# Designing an antibody Fv against a Bacillota DUF1858 domain-containing protein

Target sequence: MSEKIIDIKDSVYQICSSYPEIMNILSDMGFTDITKPGMLNTVGRFMTLDKGARLKKLNLDELIDKLNNHGFQIIRR

Starting Fv: VH: QVQLQQSGPELVRPGVSVKISCKGSGHTFTISLSHWVRQSHVKSLEWIGVIFLQDGGTNYNQRFKGKATMTVDKSSSTAYLELARLTSEDSAIYYCSREEVSDDNFIDYWGQGTTLTVSS VL: DIMLTQSPLSLPVSLGDQASISCRSSQGLLFFNGDTLLEWYLQKPGQSPKLLIYKASNRYSGVPDRFSGSGSGTDFILKISRVEAEDLGVYYCFQDYDIPYTFGGGTKLEIK

The two are predicted to dock like this:
Amino acid sequence: MSEKIIDIKDSVYQICSSYPEIMNILSDMGFTDITKPGMLNTVGRFMTLDKGARLKKLNLDELIDKLNNHGFQIIRR
Amino acid sequence: QVQLQQSGPELVRPGVSVKISCKGSGHTFTISLSHWVRQSHVKSLEWIGVIFLQDGGTNYNQRFKGKATMTVDKSSSTAYLELARLTSEDSAIYYCSREEVSDDNFIDYWGQGTTLTVSS
Amino acid sequence: DIMLTQSPLSLPVSLGDQASISCRSSQGLLFFNGDTLLEWYLQKPGQSPKLLIYKASNRYSGVPDRFSGSGSGTDFILKISRVEAEDLGVYYCFQDYDIPYTFGGGTKLEIK
Repeated sequence: MSEKIIDIKDSVYQICSSYPEIMNILSDMGFTDITKPGMLNTVGRFMTLDKGARLKKLNLDELIDKLNNHGFQIIRR
Repeated sequence: QVQLQQSGPELVRPGVSVKISCKGSGHTFTISLSHWVRQSHVKSLEWIGVIFLQDGGTNYNQRFKGKATMTVDKSSSTAYLELARLTSEDSAIYYCSREEVSDDNFIDYWGQGTTLTVSS
Repeated sequence: DIMLTQSPLSLPVSLGDQASISCRSSQGLLFFNGDTLLEWYLQKPGQSPKLLIYKASNRYSGVPDRFSGSGSGTDFILKISRVEAEDLGVYYCFQDYDIPYTFGGGTKLEIK
């Protein structure tokens, strides 16, 4: 079984293009603006999980834990 | 009608740099992106790049890397395009355009253009 | 780079005519979220471009309903059901599917 790996420094665009199922997960976690039509391909190219968490005042560690629970391994560089 | 205000026309010699400004309305948006586009005498529109007003993040057309530098002043809602080592091939009208989202609103609007003439 | 090829390059019309403008992309523009990332702009003489259609078929705010966009995959069409004088100018398609974003070469809508 291949592991689903996300670099914490990857853009939301890269993450969602690699794993489209993440769009709903991120939207449920509060990344609602970035997942609106047309925003993922523009803003999502600049947005990372840590930047998005700061802008939305979300806990980054909770976000990582939720992604882990959905089968994603988050690596930090 | 709301329109981005760009700095005035430039007539410069080859080899110098120029910095073009693009000032928005000053409204606060959750998302604000400034694109830079040039239109040359062959009537071809070329996308130069985009800058995220909120954090200064950029994506450049590879063709313009080393030529163009985009920056922002978030407090004044102003985007800048600096063009380096100008040649006659850089003579064009330079447009900024802005994509902005506030609540459920989506707004797309353009500046009037800045004519750059590089004399040989 | 994604190439957008427009046809015709020039489209002479009489006022009241229907007009159709084609844009062909060198690759598909369907994004994984279901959006088709193709836009249409009109540039009137001496003016900056103005957005008409986004995501292939959605009219931007304030655009008359005589403008319609359609297409999927690589083939896209802009239609004007009854051309008015204010519609004259150069029409460009644009893709924001992948960097660098690119424009078509333009189609000039002009009076016969």

The site is mostly helical. VH meets the hydrophobic target residues Met39, Val43, Phe46 and Met47, while VL covers Leu40, Asn41, Arg45 and the helix bearing Tyr13.

All structures and outcomes here are computed predictions, not assay measurements. Binder residues are marked VH or VL, and unmarked residues are the target's. Numbering is sequential along each chain. Each round mutates the template, the best design so far.

## Round 1: VH I31V, VL K55N

Problem: VH Ile31 rests against Asp33 and Val43, and VL Lys55 against Pro37. What does shortening both do?

Solution: The variant ranks lower. Its pose is uncertain, so lost packing is only a plausible explanation.

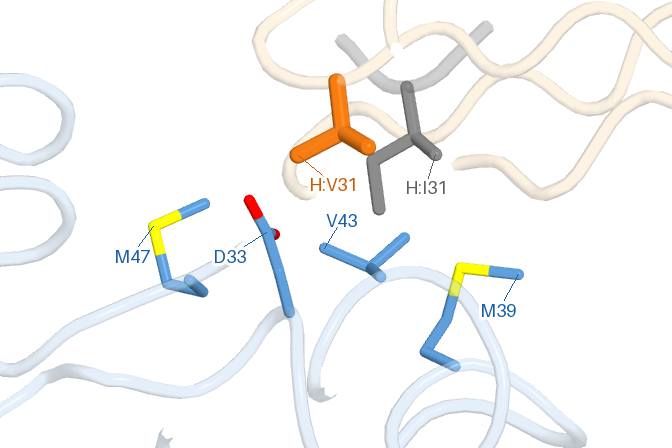
VH I31V near Asp33 and Val43, with the old side chain gray, the new one orange and target residues blue. Throughout, dashed lines are the polar contacts of just the one model drawn; the discussion ignores those that don't recur across predictions.

## Round 2: VL F32G, Y60F, Y97S

Problem: VL Phe32 covers Cys16, Ser17 and Leu40, VL Tyr60 has no lasting contact, and VL Tyr97 grazes Asn41 and Arg45. How do their replacements fare?

Solution: They are predicted to impair binding, and no reliable pose emerges. Removing the VL Phe32 ring is the likeliest cost, though it is not isolated.

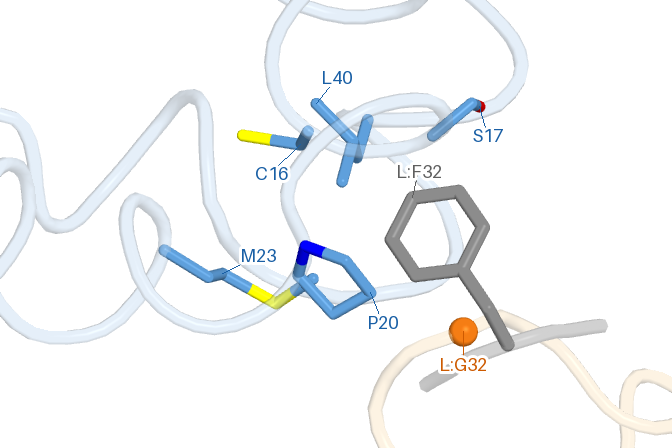
VL F32G beside Cys16, Ser17 and Leu40.

## Round 3: VH F52L, VH D104E, VL Y97F

Problem: VH Phe52 lies against Val43, Phe46 and Met47. VH Asp104 brushes Lys36, and VL Tyr97 brushes Asn41 and Arg45. What follows from these conservative mutations?

Solution: The ranking is about level, so the template stays. VH Leu52 keeps only Phe46, but new contacts to Thr42 from VH Val50 and VL Tyr101 may compensate.

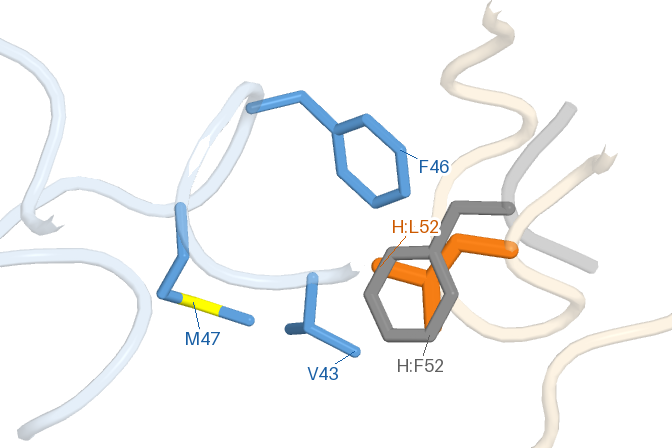
VH F52L beside Val43, Phe46 and Met47.

## Round 4: VH V101I, VL Y101D

Problem: VH Val101 touches Met39, and VL Tyr101 hydrogen-bonds to the Asn41 backbone. How do isoleucine and aspartate compare?

Solution: The pair ranks far lower, without a dependable pose. Aspartate probably cannot reach the backbone and may bury a charge, while isoleucine could crowd Met39.

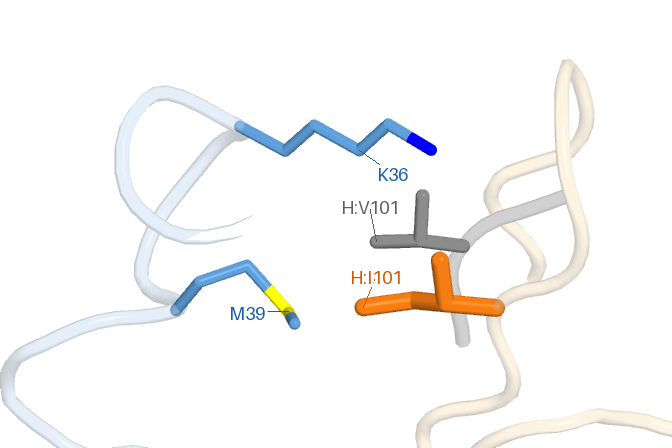
VH V101I near Lys36 and Met39.

## Round 5: VH E99K, VL D98Q

Problem: VH Glu99 has no stable contact, while VL Asp98 forms a salt bridge with Arg45. What happens when both acids are replaced?

Solution: The design ranks higher and becomes the template. The salt bridge goes, but VH Lys99 reaches Gly38. VH Val50 also gains Thr42, VL Phe32 gains Tyr13, and VL Asn33 gains Leu40. The broader packing may outweigh the lost charge pair.

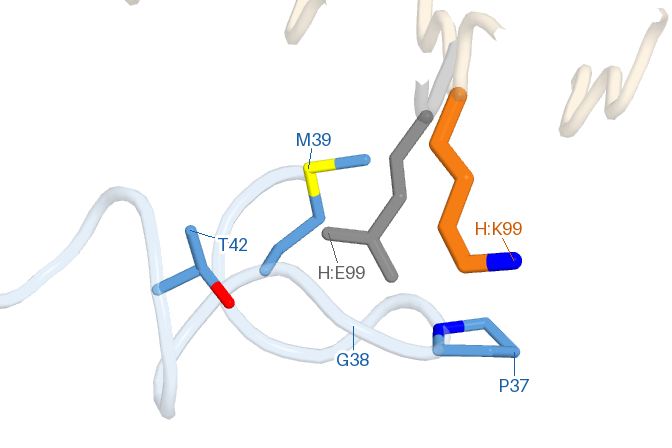
VH E99K near Pro37, Gly38 and Met39.

## Round 6: VH F52Y, VH D103E, VL N33L

Problem: VH Phe52 contacts Val43, Phe46 and Met47, VH Asp103 skims Asp33 and Lys36, and VL Asn33 meets Leu40. Where do slightly larger residues rank?

Solution: Lower than the template. Contacts persist and VL Leu33 adds Met23, so they do not explain the drop.

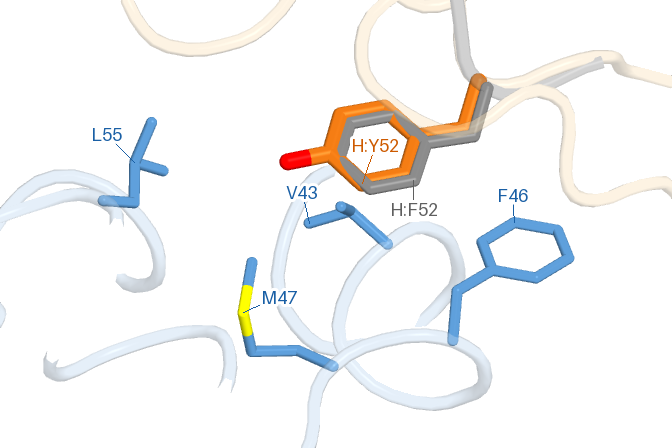
VH F52Y among Val43, Phe46, Met47 and Leu55.

## Round 7: VH T30S, F52L, V101P

Problem: VH Thr30 touches Asp33, VH Phe52 the patch around Phe46, and VH Val101 Asp33, Lys36 and Met39. What is the effect of changing all three?

Solution: Predicted binding is greatly impaired, and the pose is unresolved. Since VH F52L is tolerated in round 3's combination, proline distorting CDR-H3 is a reasonable suspect, although VH T30S may contribute.

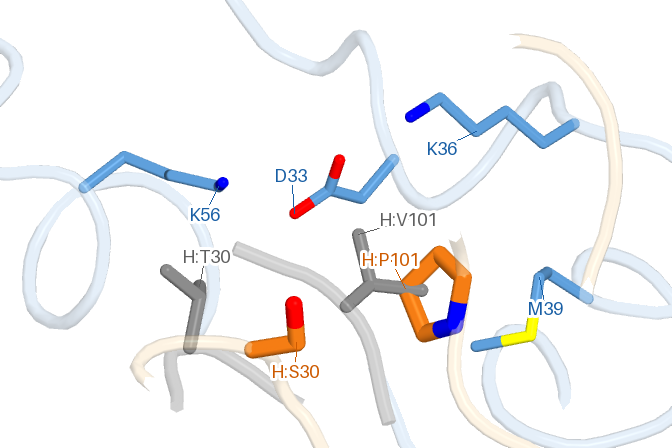
VH V101P and T30S with Asp33, Lys36 and Met39.

## Round 8: VH N105G

Problem: VH Asn105 makes no persistent contact with the target. Does glycine change anything?

Solution: Yes, it ranks lower. VH Gly105 grazes Lys36, VH Ile31 and VH Leu33 lose Met39, and VH Val50 loses Thr42, with the latter two gaining Phe46. A more flexible CDR-H3 may let the interface shift.

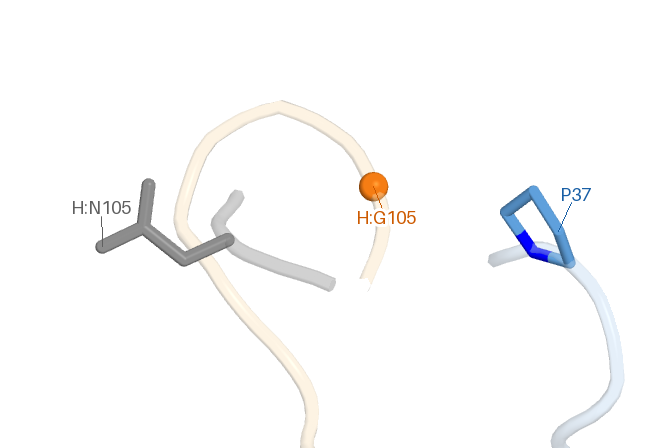
VH N105G near Pro37, with the old binder overlaid on the new pose.

## Round 9: VL F31N, D96L, Y97T

Problem: VL Phe31 contacts Tyr13, Leu40 and Asn41, VL Asp96 hydrogen-bonds to Asn41, and VL Tyr97 just reaches Arg45. How does this remodelling fare?

Solution: It is predicted to improve binding and is carried forward. VL Asn31 hydrogen-bonds to Asn41, VL Leu96 meets Gly38, and VL Thr97 makes backbone hydrogen bonds with Asn41 and Arg45. VH Lys99 gains Met39, though some Thr42 contacts disappear. Better polar pairing around Asn41 may explain the joint gain.

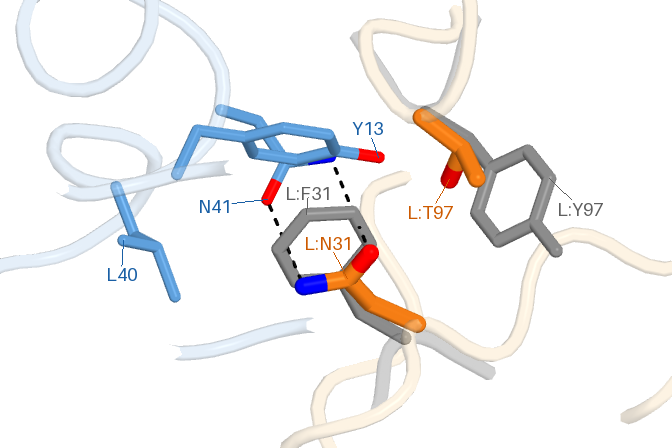
VL F31N and Y97T with Tyr13, Leu40 and Asn41.

## Round 10: VH F106Y

Problem: VH Phe106 sits against Pro37 and Met39. What does one added hydroxyl do?

Solution: The design ranks far lower. VH Tyr106 loses steady contact with the target, and the hydrogen bond from VH Thr30 to Asp33 disappears as other contacts rearrange. The position probably cannot accommodate a polar tip.

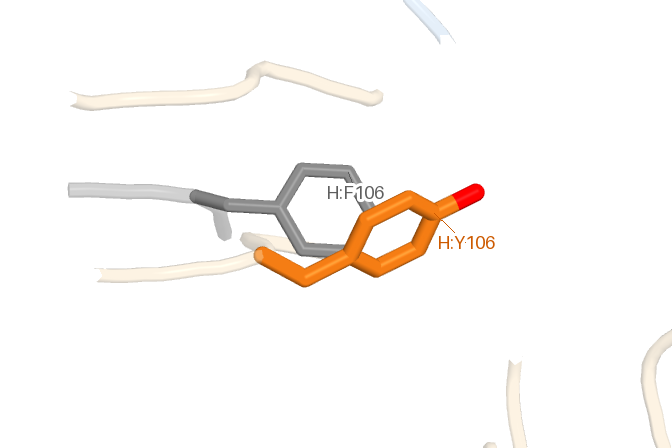
VH F106Y, with the old binder overlaid on the new pose and no target residue near enough to draw.

## Round 11: VH F52Y, VL Y101L

Problem: VH Phe52 covers Val43, Phe46 and Met47, while VL Tyr101 bonds to the Asn41 backbone and touches Thr42. What is predicted for this pair of mutations?

Solution: Impaired binding. VH Tyr52 adds Leu55, but VL Leu101 loses the hydrogen bond and scarcely reaches Thr42. That loss is a plausible cause, although both variants carrying VH F52Y rank lower.

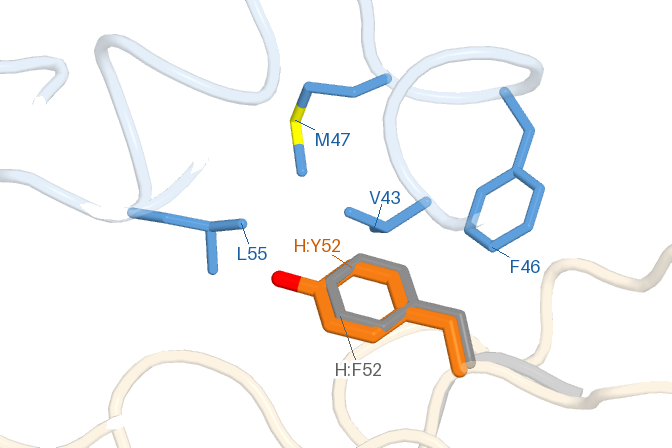
VH F52Y beside Val43, Phe46, Met47 and Leu55.

## Round 12: VH D55N

Problem: VH Asp55 forms a salt bridge with Lys51. How does its neutral counterpart compare?

Solution: Asparagine ranks lower. It only brushes Phe46 and Lys51, and since its size is similar, the missing charge probably accounts for the difference.

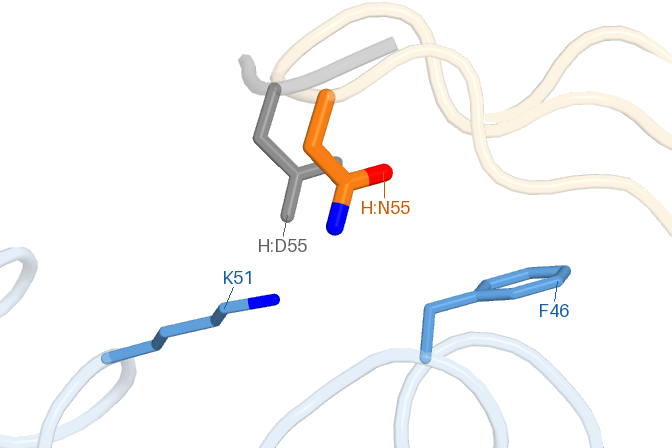
VH D55N near Phe46 and Lys51.

## Round 13: VL I99W

Problem: VL Ile99 leans on Arg45. What does a large aromatic do here?

Solution: It is predicted to impair binding. VL Trp99 keeps Arg45 and adds Phe46, but VH Asn59 loses Phe46, VH Leu33 trades Met39 for Thr42, and VL Asn33 loses Leu40. The bulk seems to displace other contacts.

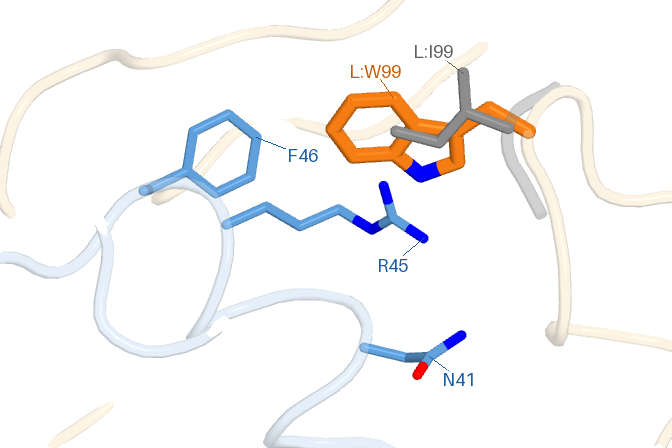
VL I99W beside Asn41, Arg45 and Phe46.

## Round 14: VL Q98D

Problem: VL Gln98 has no steady partner on the target. What happens when it reverts to aspartate?

Solution: The reversion ranks higher and becomes the template. The Arg45 salt bridge returns, probably explaining the gain. This suggests that round 5 benefits from VH E99K despite VL D98Q, although the neighbouring residues now differ.

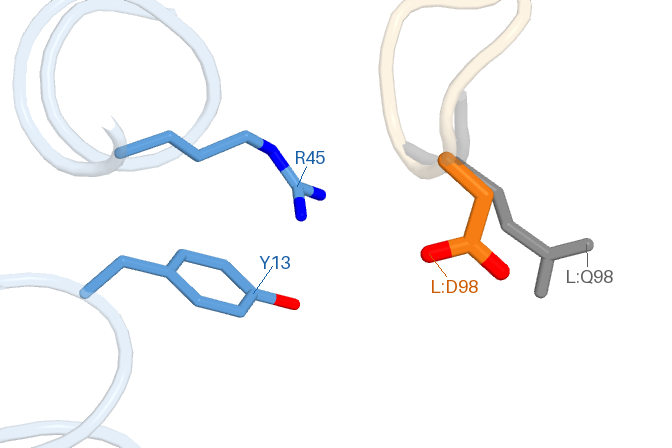
VL Q98D near Tyr13 and Arg45.

## Round 15: VL F32Y

Problem: VL Phe32 nestles against Tyr13, Cys16, Ser17 and Leu40. How does tyrosine fare?

Solution: It ranks lower. VL Tyr32 keeps that packing and hydrogen-bonds to the Tyr13 backbone, while VL Leu96 gains Gly38 and VL Asn33 loses Leu40. These contacts offer no clear explanation.

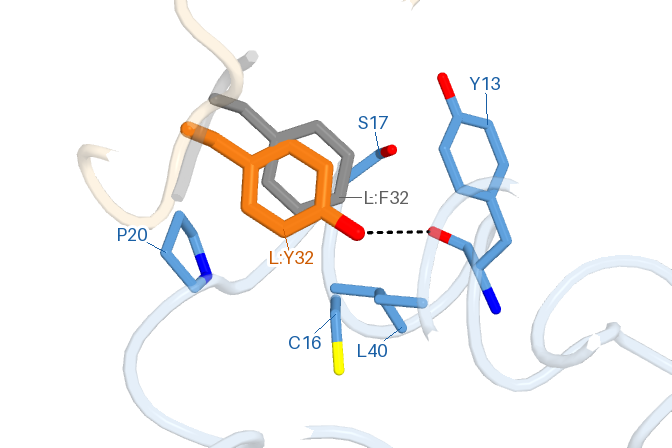
VL F32Y among Tyr13, Cys16, Ser17 and Leu40.

## The final design

The best design comes from round 14 and carries VH E99K with VL F31N, D96L and Y97T. It ranks far higher than the start, and its predicted interface is moderately confident.

Final Fv: VH: QVQLQQSGPELVRPGVSVKISCKGSGHTFTISLSHWVRQSHVKSLEWIGVIFLQDGGTNYNQRFKGKATMTVDKSSSTAYLELARLTSEDSAIYYCSRKEVSDDNFIDYWGQGTTLTVSS VL: DIMLTQSPLSLPVSLGDQASISCRSSQGLLNFNGDTLLEWYLQKPGQSPKLLIYKASNRYSGVPDRFSGSGSGTDFILKISRVEAEDLGVYYCFQLTDIPYTFGGGTKLEIK

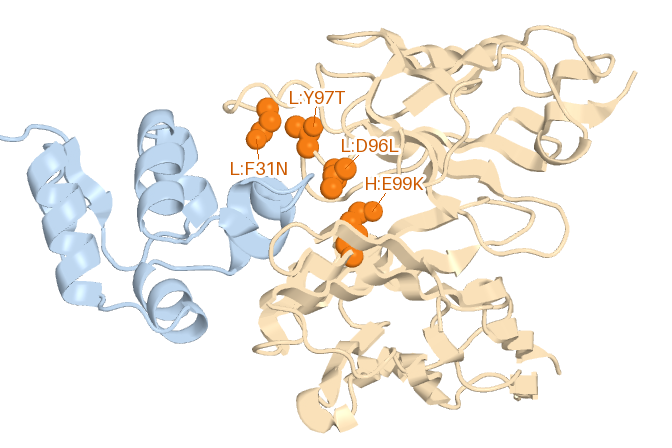
The final complex, with the target pale blue, the binder pale orange and side chains that differ from the start as orange spheres.

## What this target wants

The predictions favor hydrophobic side chains over the target's nonpolar patches: VH Ile31, Leu33 and Val101 around target Met39, VH Phe52 against Val43, Phe46, Met47 and Leu55, VH Phe106 on Pro37, and VL Phe32 between Tyr13 and Leu40.

They also favor hydrogen bonds to Asn41 from VL Asn31, VL Thr97 and VL Tyr101. Acids suit positions with a basic partner, as VH Asp55 has in Lys51 and VL Asp98 in Arg45. Near Gly38 and Met39, the preferred combinations replace acids with VH Lys99 and VL Leu96.

Single mutations argue against tyrosine at VH 106 or VL 32, tryptophan at VL 99, glycine at VH 105 and neutralizing VH Asp55. Combined mutations also caution against proline at VH 101 and replacing VL Tyr101. An added contact alone does not ensure better predicted binding.